# A nanobody at the strand and helix of a DUF1902 protein

A glutamate on a β-strand of the target, a DUF1902 domain-containing protein from Sphingomonadales, offers a binder both a charged side chain and a backbone open to hydrogen bonding. Beside it runs a helix bearing aliphatic and acidic residues.

Target sequence: MKPEPILSVQVAVEWDDEAGVWVATSDDVPGLTAEHADFRALQGIVLELIPVLLVENDMLPDLHGQQQLPVHIAASALAKGKALVAA

Starting nanobody: QVQLVESGGGSVQAGGSLRLSCAASGKTSSIRVMGWFRQAPGKEREGVAALIIALDRTYYADSVKGRFTVSLDNAKNTVYLQMNSLKPEDTALYYCAAALRYSFETLRRETYDYWGQGTQVTVSA

A model of the two together, with the target as the first chain:
Amino acid sequence: MKPEPILSVQVAVEWDDEAGVWVATSDDVPGLTAEHADFRALQGIVLELIPVLLVENDMLPDLHGQQQLPVHIAASALAKGKALVAA
Amino acid sequence: QVQLVESGGGSVQAGGSLRLSCAASGKTSSIRVMGWFRQAPGKEREGVAALIIALDRTYYADSVKGRFTVSLDNAKNTVYLQMNSLKPEDTALYYCAAALRYSFETLRRETYDYWGQGTQVTVSA
């Protein structure tokens, strides 16, 4: 049986240096703004939140009998510093 | 805008129980996390309990696990803190707090955007 195409959820994770947390957002899931200091824990929590929010927003796609929704999580961090330069 | 009003504080003897209430008003549908904090004189405000509303998931400071329970009444937009087996070290001003985004740093004061005025809990030996 050939798997049917399933819409995947795109999640962006960015490091917030001032707050000391990773912040997850998704254009595919309205209301998803989640943060955690532990990136691995944030990944698991995002996977738990997505179906809850999609159901609450009446946006859960038809999975055609499948019980899983693909989720792609991409993370980035910006760090700024100053290097001492000899005169 | 969210407003939070605590109530239910008072004096009890050690071993007693109290239930605190936190009534929320304003844009309450935007609240994602509710937390309870406390501050004893001369100490920093510390996280006590929190609830992630969408997941119905609770978090507790180690010092209160098994004794305190946080719960939510959605119909009344009210969060509760049931405090059992109270000890003199639980004496503090208790604050309710709300966050508009999901944060799993639930016992960290910086997580929360809105705060109540506090309600005093005094536990005598």

Numbering is sequential along each chain, not by an antibody scheme. The structures and binding effects described here may be plausible, but all are computed, not measured.

The glutamate is the target's E35. The nanobody's CDR3 pairs with its strand, while CDR2 meets the helix at E48 and L49. Every mutation is in the nanobody, and each variant is compared with the parent sequence, the best design up to that point.

## 1. Y102S

Y102S, in CDR3, is expected to give a weaker binder. Serine keeps the backbone hydrogen bonds to the target's T33 and E35 and still touches A34, but cannot reach L49 and L53 as tyrosine does. Strand pairing apparently needs the support of nonpolar packing. The parent sequence stays.

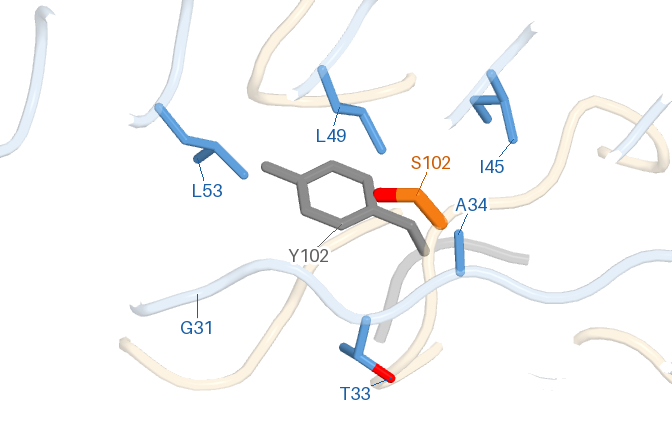
Y102S near the target's T33, A34, L49 and L53, with the old side chain gray, the new one orange and target residues blue. These views use one predicted model apiece and draw its polar contacts as dashes; only those that persist from model to model count as bonds in the text.

## 2. S103N, F104H, E105N

With S103N, F104H and E105N, the nanobody is expected to be a much weaker binder, and no reliable pose emerges. In the parent, S103 and E105 hydrogen-bond to the target's E35 and H36, while F104 lies against H36, I45 and L49. The loss cannot be assigned to one mutation, and none is kept.

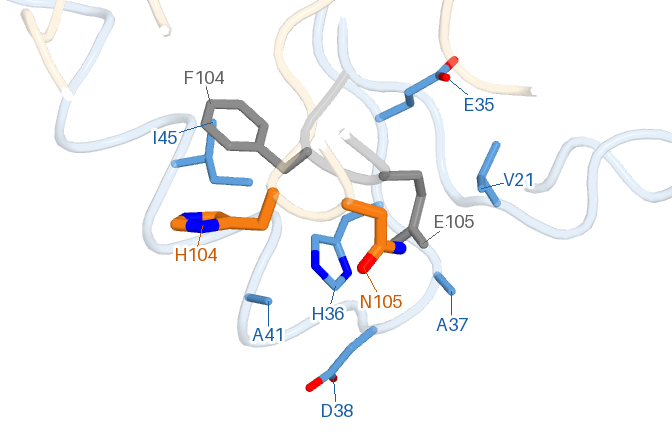
F104H and E105N beside the target's E35, H36, A37 and I45.

## 3. L55S, F104L, E105Y

Combining L55S, F104L and E105Y is also expected to make a much weaker binder, with no dependable placement. Serine shortens the CDR2 leucine that rests on the target's E48 and L49, while CDR3 gives up its phenyl ring and a hydrogen-bonding carboxylate. Any of these could matter, and the parent stands.

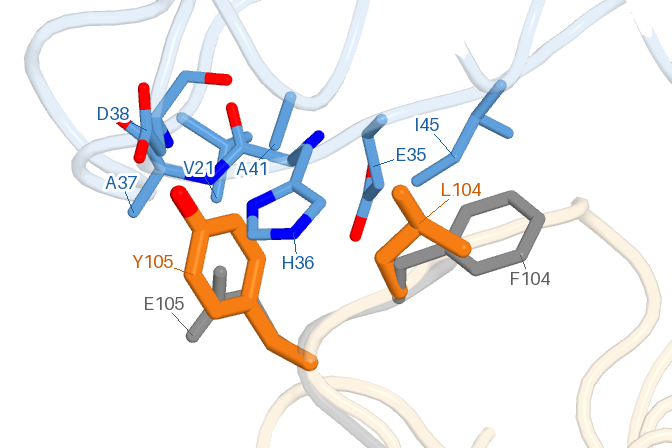
F104L and E105Y, laid onto the parent's pose, near the target's H36, A37 and I45.

## 4. R57P, R101G, E105L

The variant carrying R57P, R101G and E105L is expected to be a far weaker binder, and its pose is uncertain. It removes the salt bridges from R57 to the target's E48 and from R101 to E35, along with the hydrogen bonds of E105. Lost charge pairing is a plausible cause, though proline and glycine may also disturb the loops. It is set aside.

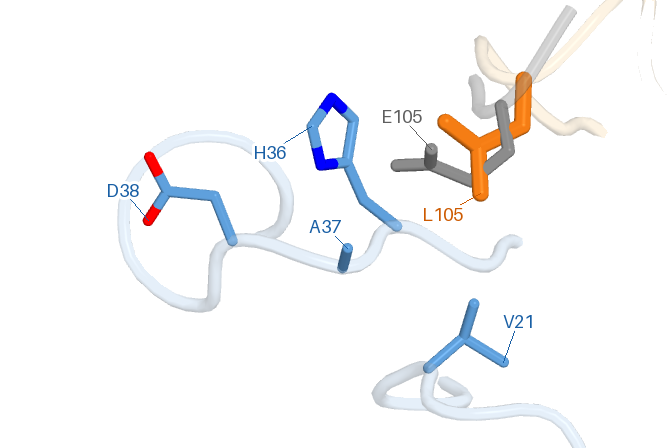
E105L near the target's V21, H36, A37 and D38.

## 5. F104M

A weaker binder is expected from F104M alone. Methionine still touches the target's I45, but loses H36, L49 and the backbone hydrogen bond to E35, and neighboring S103 also lets go of E35. The nanobody's R32 gains contact with G31, evidently too little to compensate. Phenylalanine remains.

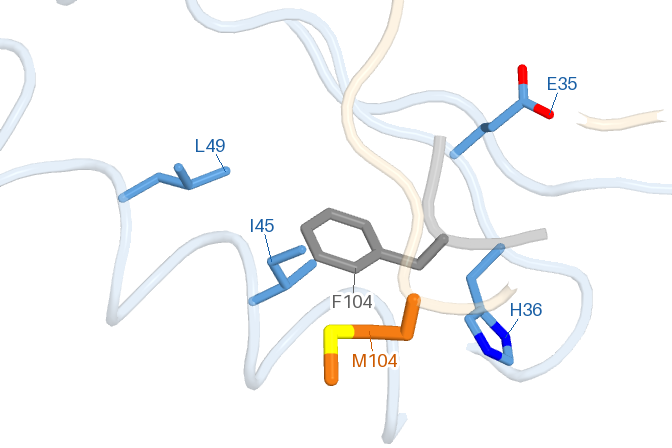
F104M among the target's E35, H36, I45 and L49.

## 6. Y102K

Y102K is expected to produce a much weaker binder, for which no convincing pose is found. The tyrosine lies against the target's A34, L49 and L53, a nonpolar patch that probably accommodates a charged amine poorly. The mutation is dropped.

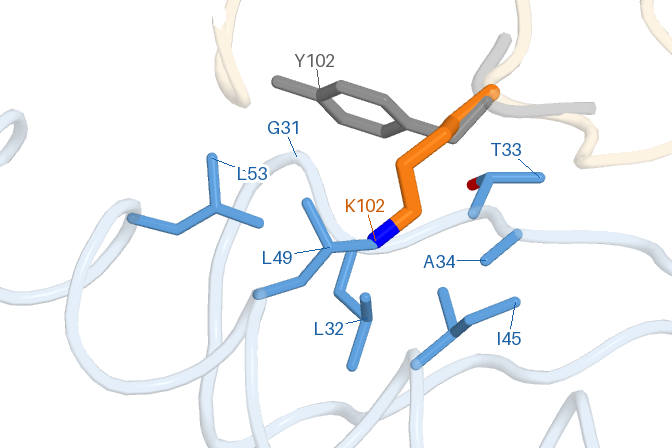
Y102K, laid onto the parent's pose, near the target's A34, L49 and L53.

## 7. Y102L, E105K

Together, Y102L and E105K are expected to yield a far weaker binder, again without a trustworthy pose. Leucine is nonpolar but may not fill the ring's place against the target's L49 and L53, and lysine reverses the charge beside H36. The effects cannot be separated, and the parent is unchanged.

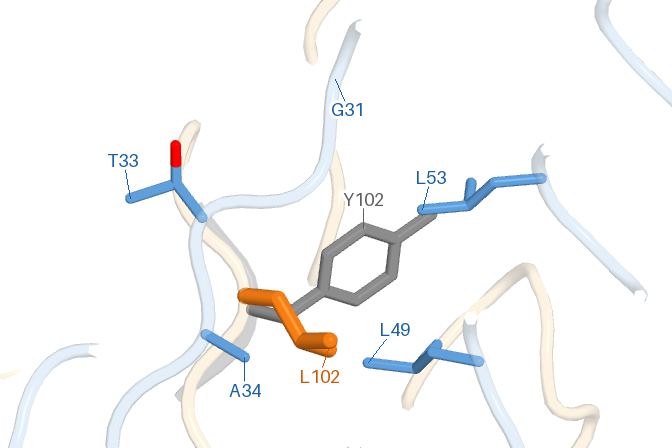
Y102L, laid onto the parent's pose, beside the target's A34, L49 and L53.

## 8. A54V, F104Y

The variant with A54V and F104Y is expected to be a stronger binder. In CDR2, valine packs against the target's V52, L53 and E56, where alanine only grazes the helix. Y104 keeps I45 and gains a hydrogen bond to E48, which suits its added hydroxyl, although it gives up H36, L49 and the backbone bond to E35. The nanobody's R32 also engages G31. This pair becomes the parent sequence.

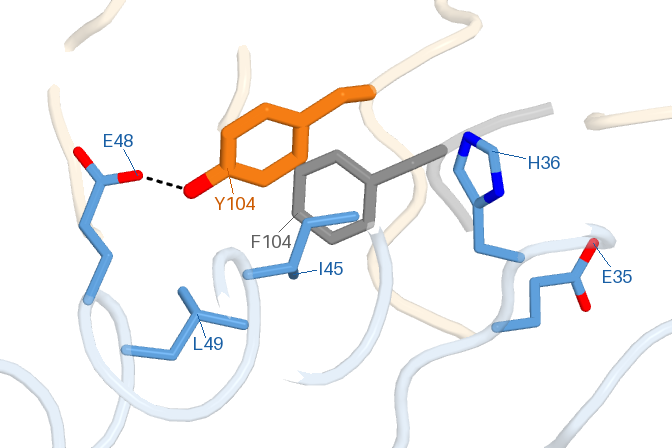
F104Y with the target's E35, H36, I45, E48 and L49.

## 9. D113N

D113N, late in CDR3, is expected to make a stronger binder still. Neither residue touches the target steadily, so contacts do not explain the gain. Removing a negative charge may help against an acidic target, but that is conjecture. N113 joins the parent sequence.

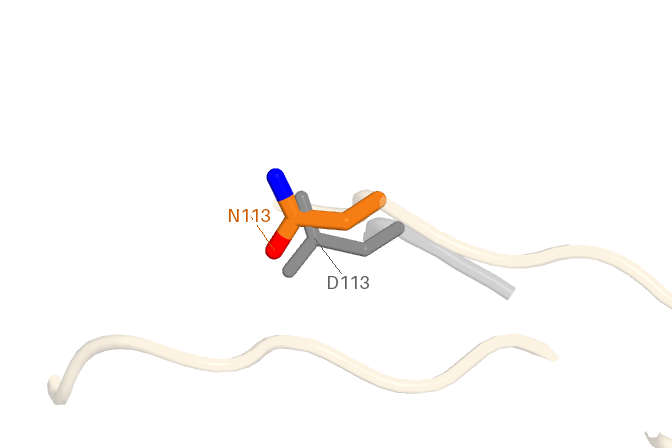
D113N, with no target residue close enough to draw.

## 10. R32Y

In CDR1, R32Y is expected to give a much weaker binder. Tyrosine retains the hydrogen bond to the backbone of the target's G31 and adds packing on T33, so the contacts do not account for the decline. The lost positive charge may matter. Arginine stays.

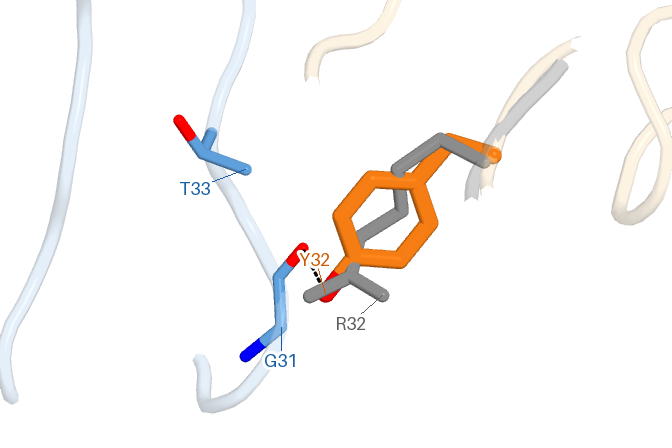
R32Y beside the target's G31 and T33.

## 11. V54A

Reverting with V54A is expected to leave an about equally strong binder. Alanine only brushes the target's V52, L53 and E56, and nearby contacts shift. Valine's packing thus seems dispensable, which points to F104Y as the source of the gain in variant 8. The parent keeps V54.

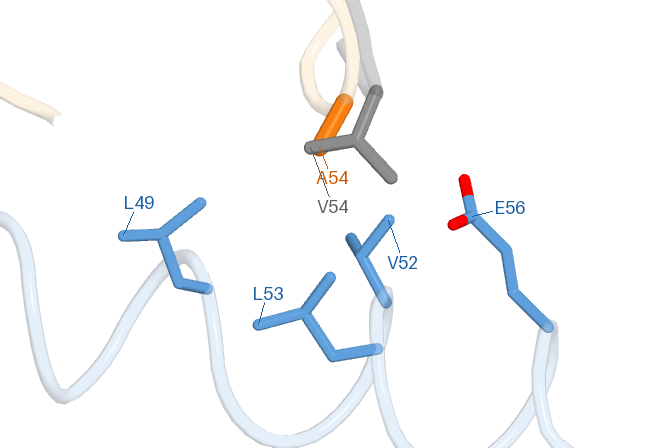
V54A facing the target's L49, V52, L53 and E56.

## 12. L55I, Y104F, E105D

L55I, Y104F and E105D are together expected to make a weaker binder. I55 holds the target's V52 but loses L49, F104 lacks the hydroxyl that bonds to E48, and the shorter D105 loses a faint contact with H36. The result fits a useful role for that hydroxyl without isolating it. None is retained.

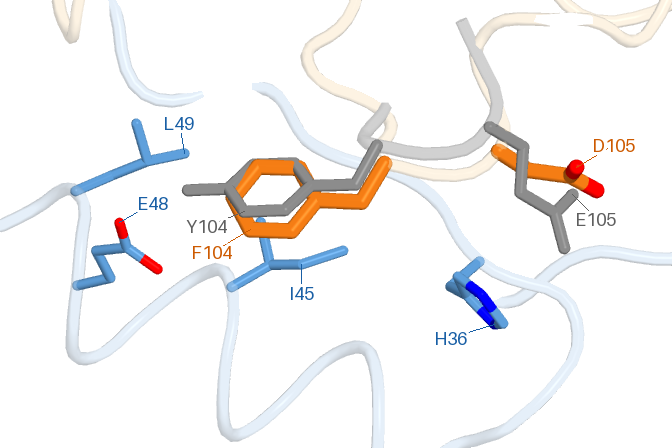
Y104F and E105D near the target's H36, I45, E48 and L49.

## 13. L100V

With L100V, the nanobody is expected to be a comparable binder. Both side chains merely graze the target's T33, so shortening this CDR3 residue seems to cost little. Leucine remains.

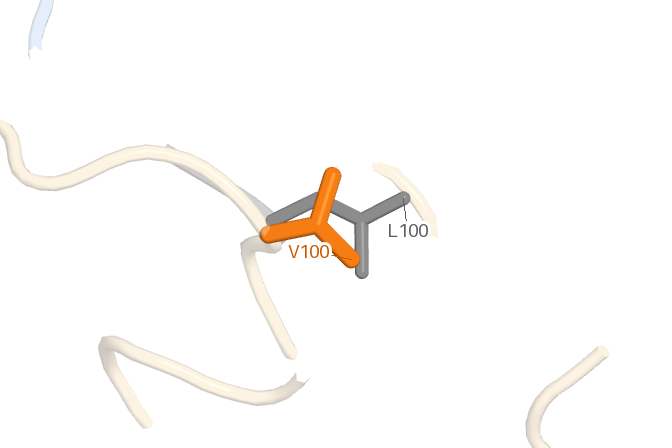
L100V, with no target residue near enough to show.

## 14. L100H

L100H is likewise expected to be neither a stronger nor a weaker binder. The polar ring makes the same marginal contact with the target's T33, suggesting a tolerant position. The parent is kept.

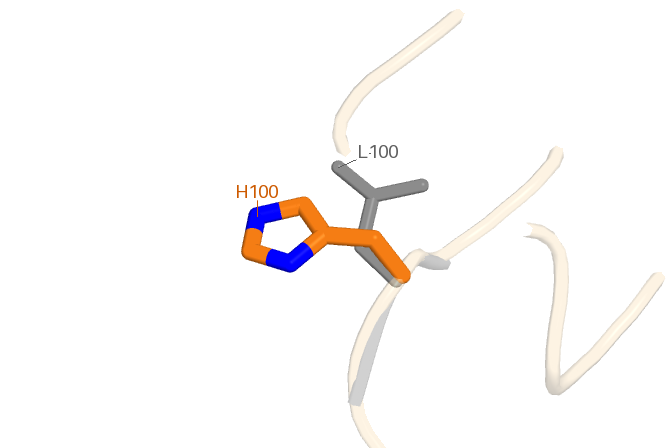
L100H, with no target residue within drawing range.

## 15. Y104K

A far weaker binder is expected from Y104K, and no reliable pose is obtained. Lysine might in principle pair with the target's E48, but tyrosine also packs against I45, where a flexible, charged chain is probably a poor substitute. Y104 stays.

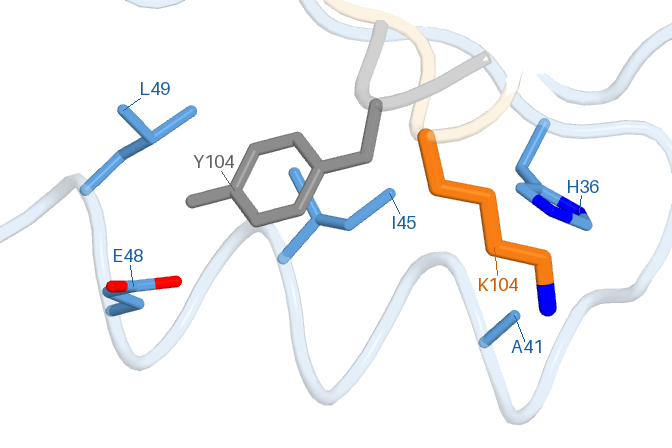
Y104K, laid onto the parent's pose, near the target's H36, I45 and E48.

## 16. S103T

S103T is expected to give a weaker binder. Threonine gains a hydrogen bond to the backbone of the target's E35, a residue that serine hardly touches in this parent, but neighboring Y104 loses its packing on E48. The branched side chain may shift the loop unfavorably. Serine is retained.

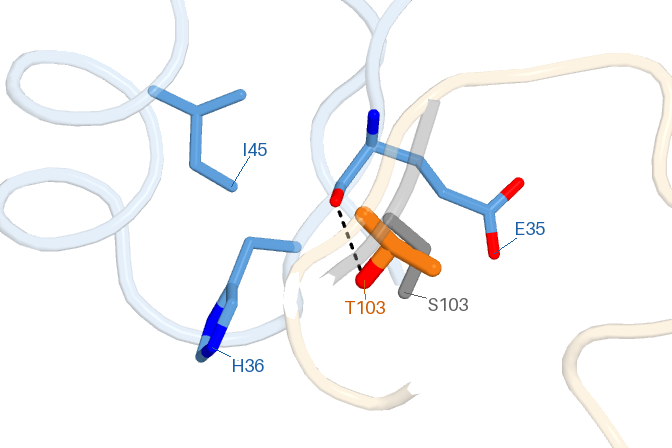
S103T beside the target's E35, H36 and I45.

## 17. R32L, R57K, S103L

The combination of R32L, R57K and S103L is expected to be a much weaker binder, with no credible placement. It replaces the arginines that meet the target's G31 and E48 and puts nonpolar bulk beside E35. Other mutations at 32 and 103 fare poorly alone, but the blame here cannot be divided. The parent stands.

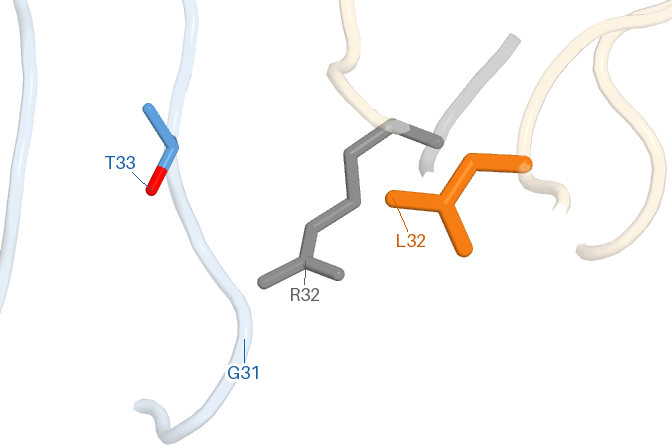
R32L near the target's G31 and T33.

## 18. V54A, Y104T, T111Y

With V54A, Y104T and T111Y, the nanobody is expected to be a stronger binder. T104 trades the hydrogen bond to the target's E48 for one to H36 and still packs on I45. Y111 lies against E35, which threonine scarcely reaches, and S103 bonds to that residue's backbone. The nanobody's R32 loses its bond to G31, and R101 a salt bridge to D16. Since V54A alone changes little, the gain probably comes from 104, 111 or both. All three are kept.

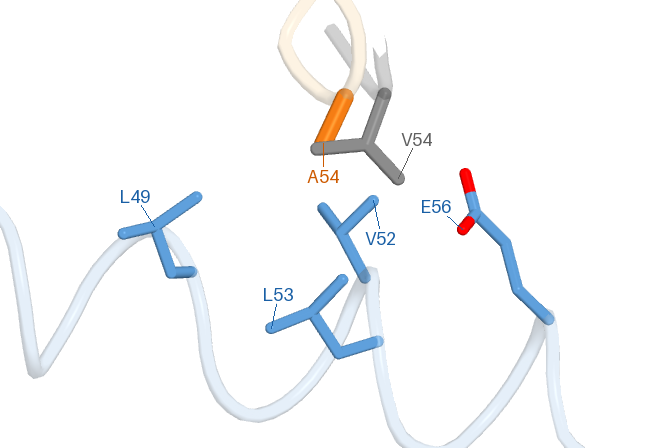
V54A opposite the target's L49, V52, L53 and E56.

## What the target favors

Variant 18 is the best design overall. It differs from the start by F104T, T111Y and D113N, has a confidently modelled interface, and is expected to be a much stronger binder.

Final nanobody: QVQLVESGGGSVQAGGSLRLSCAASGKTSSIRVMGWFRQAPGKEREGVAALIIALDRTYYADSVKGRFTVSLDNAKNTVYLQMNSLKPEDTALYYCAAALRYSTETLRREYYNYWGQGTQVTVSA

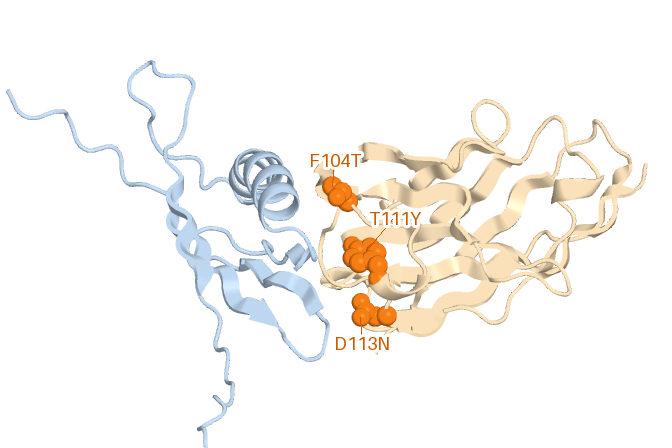
The final complex, with the target pale blue, the nanobody pale orange and side chains that differ from the start as orange spheres.

The predictions favor a CDR3 paired with the backbone of the target's T33 and E35, with tyrosine at 102 covering A34 and L49. Around E35, the best design places R101 for a salt bridge, a small serine at 103 and a tyrosine at 111. Position 104 does best with an uncharged side chain that packs on I45 and offers a hydroxyl to E48 or H36. E105 bonds to H36, while L55 and R57 meet the helix at L49 and E48, though none of these three is tested alone.

Away from the core, the predictions prefer arginine to tyrosine at 32 and asparagine to aspartate at 113, and tolerate the changes tried at 54 and 100. They argue against lysine at 102 or 104, serine at 102, methionine at 104, added bulk at 103, and stripping away the arginines that face this acidic surface.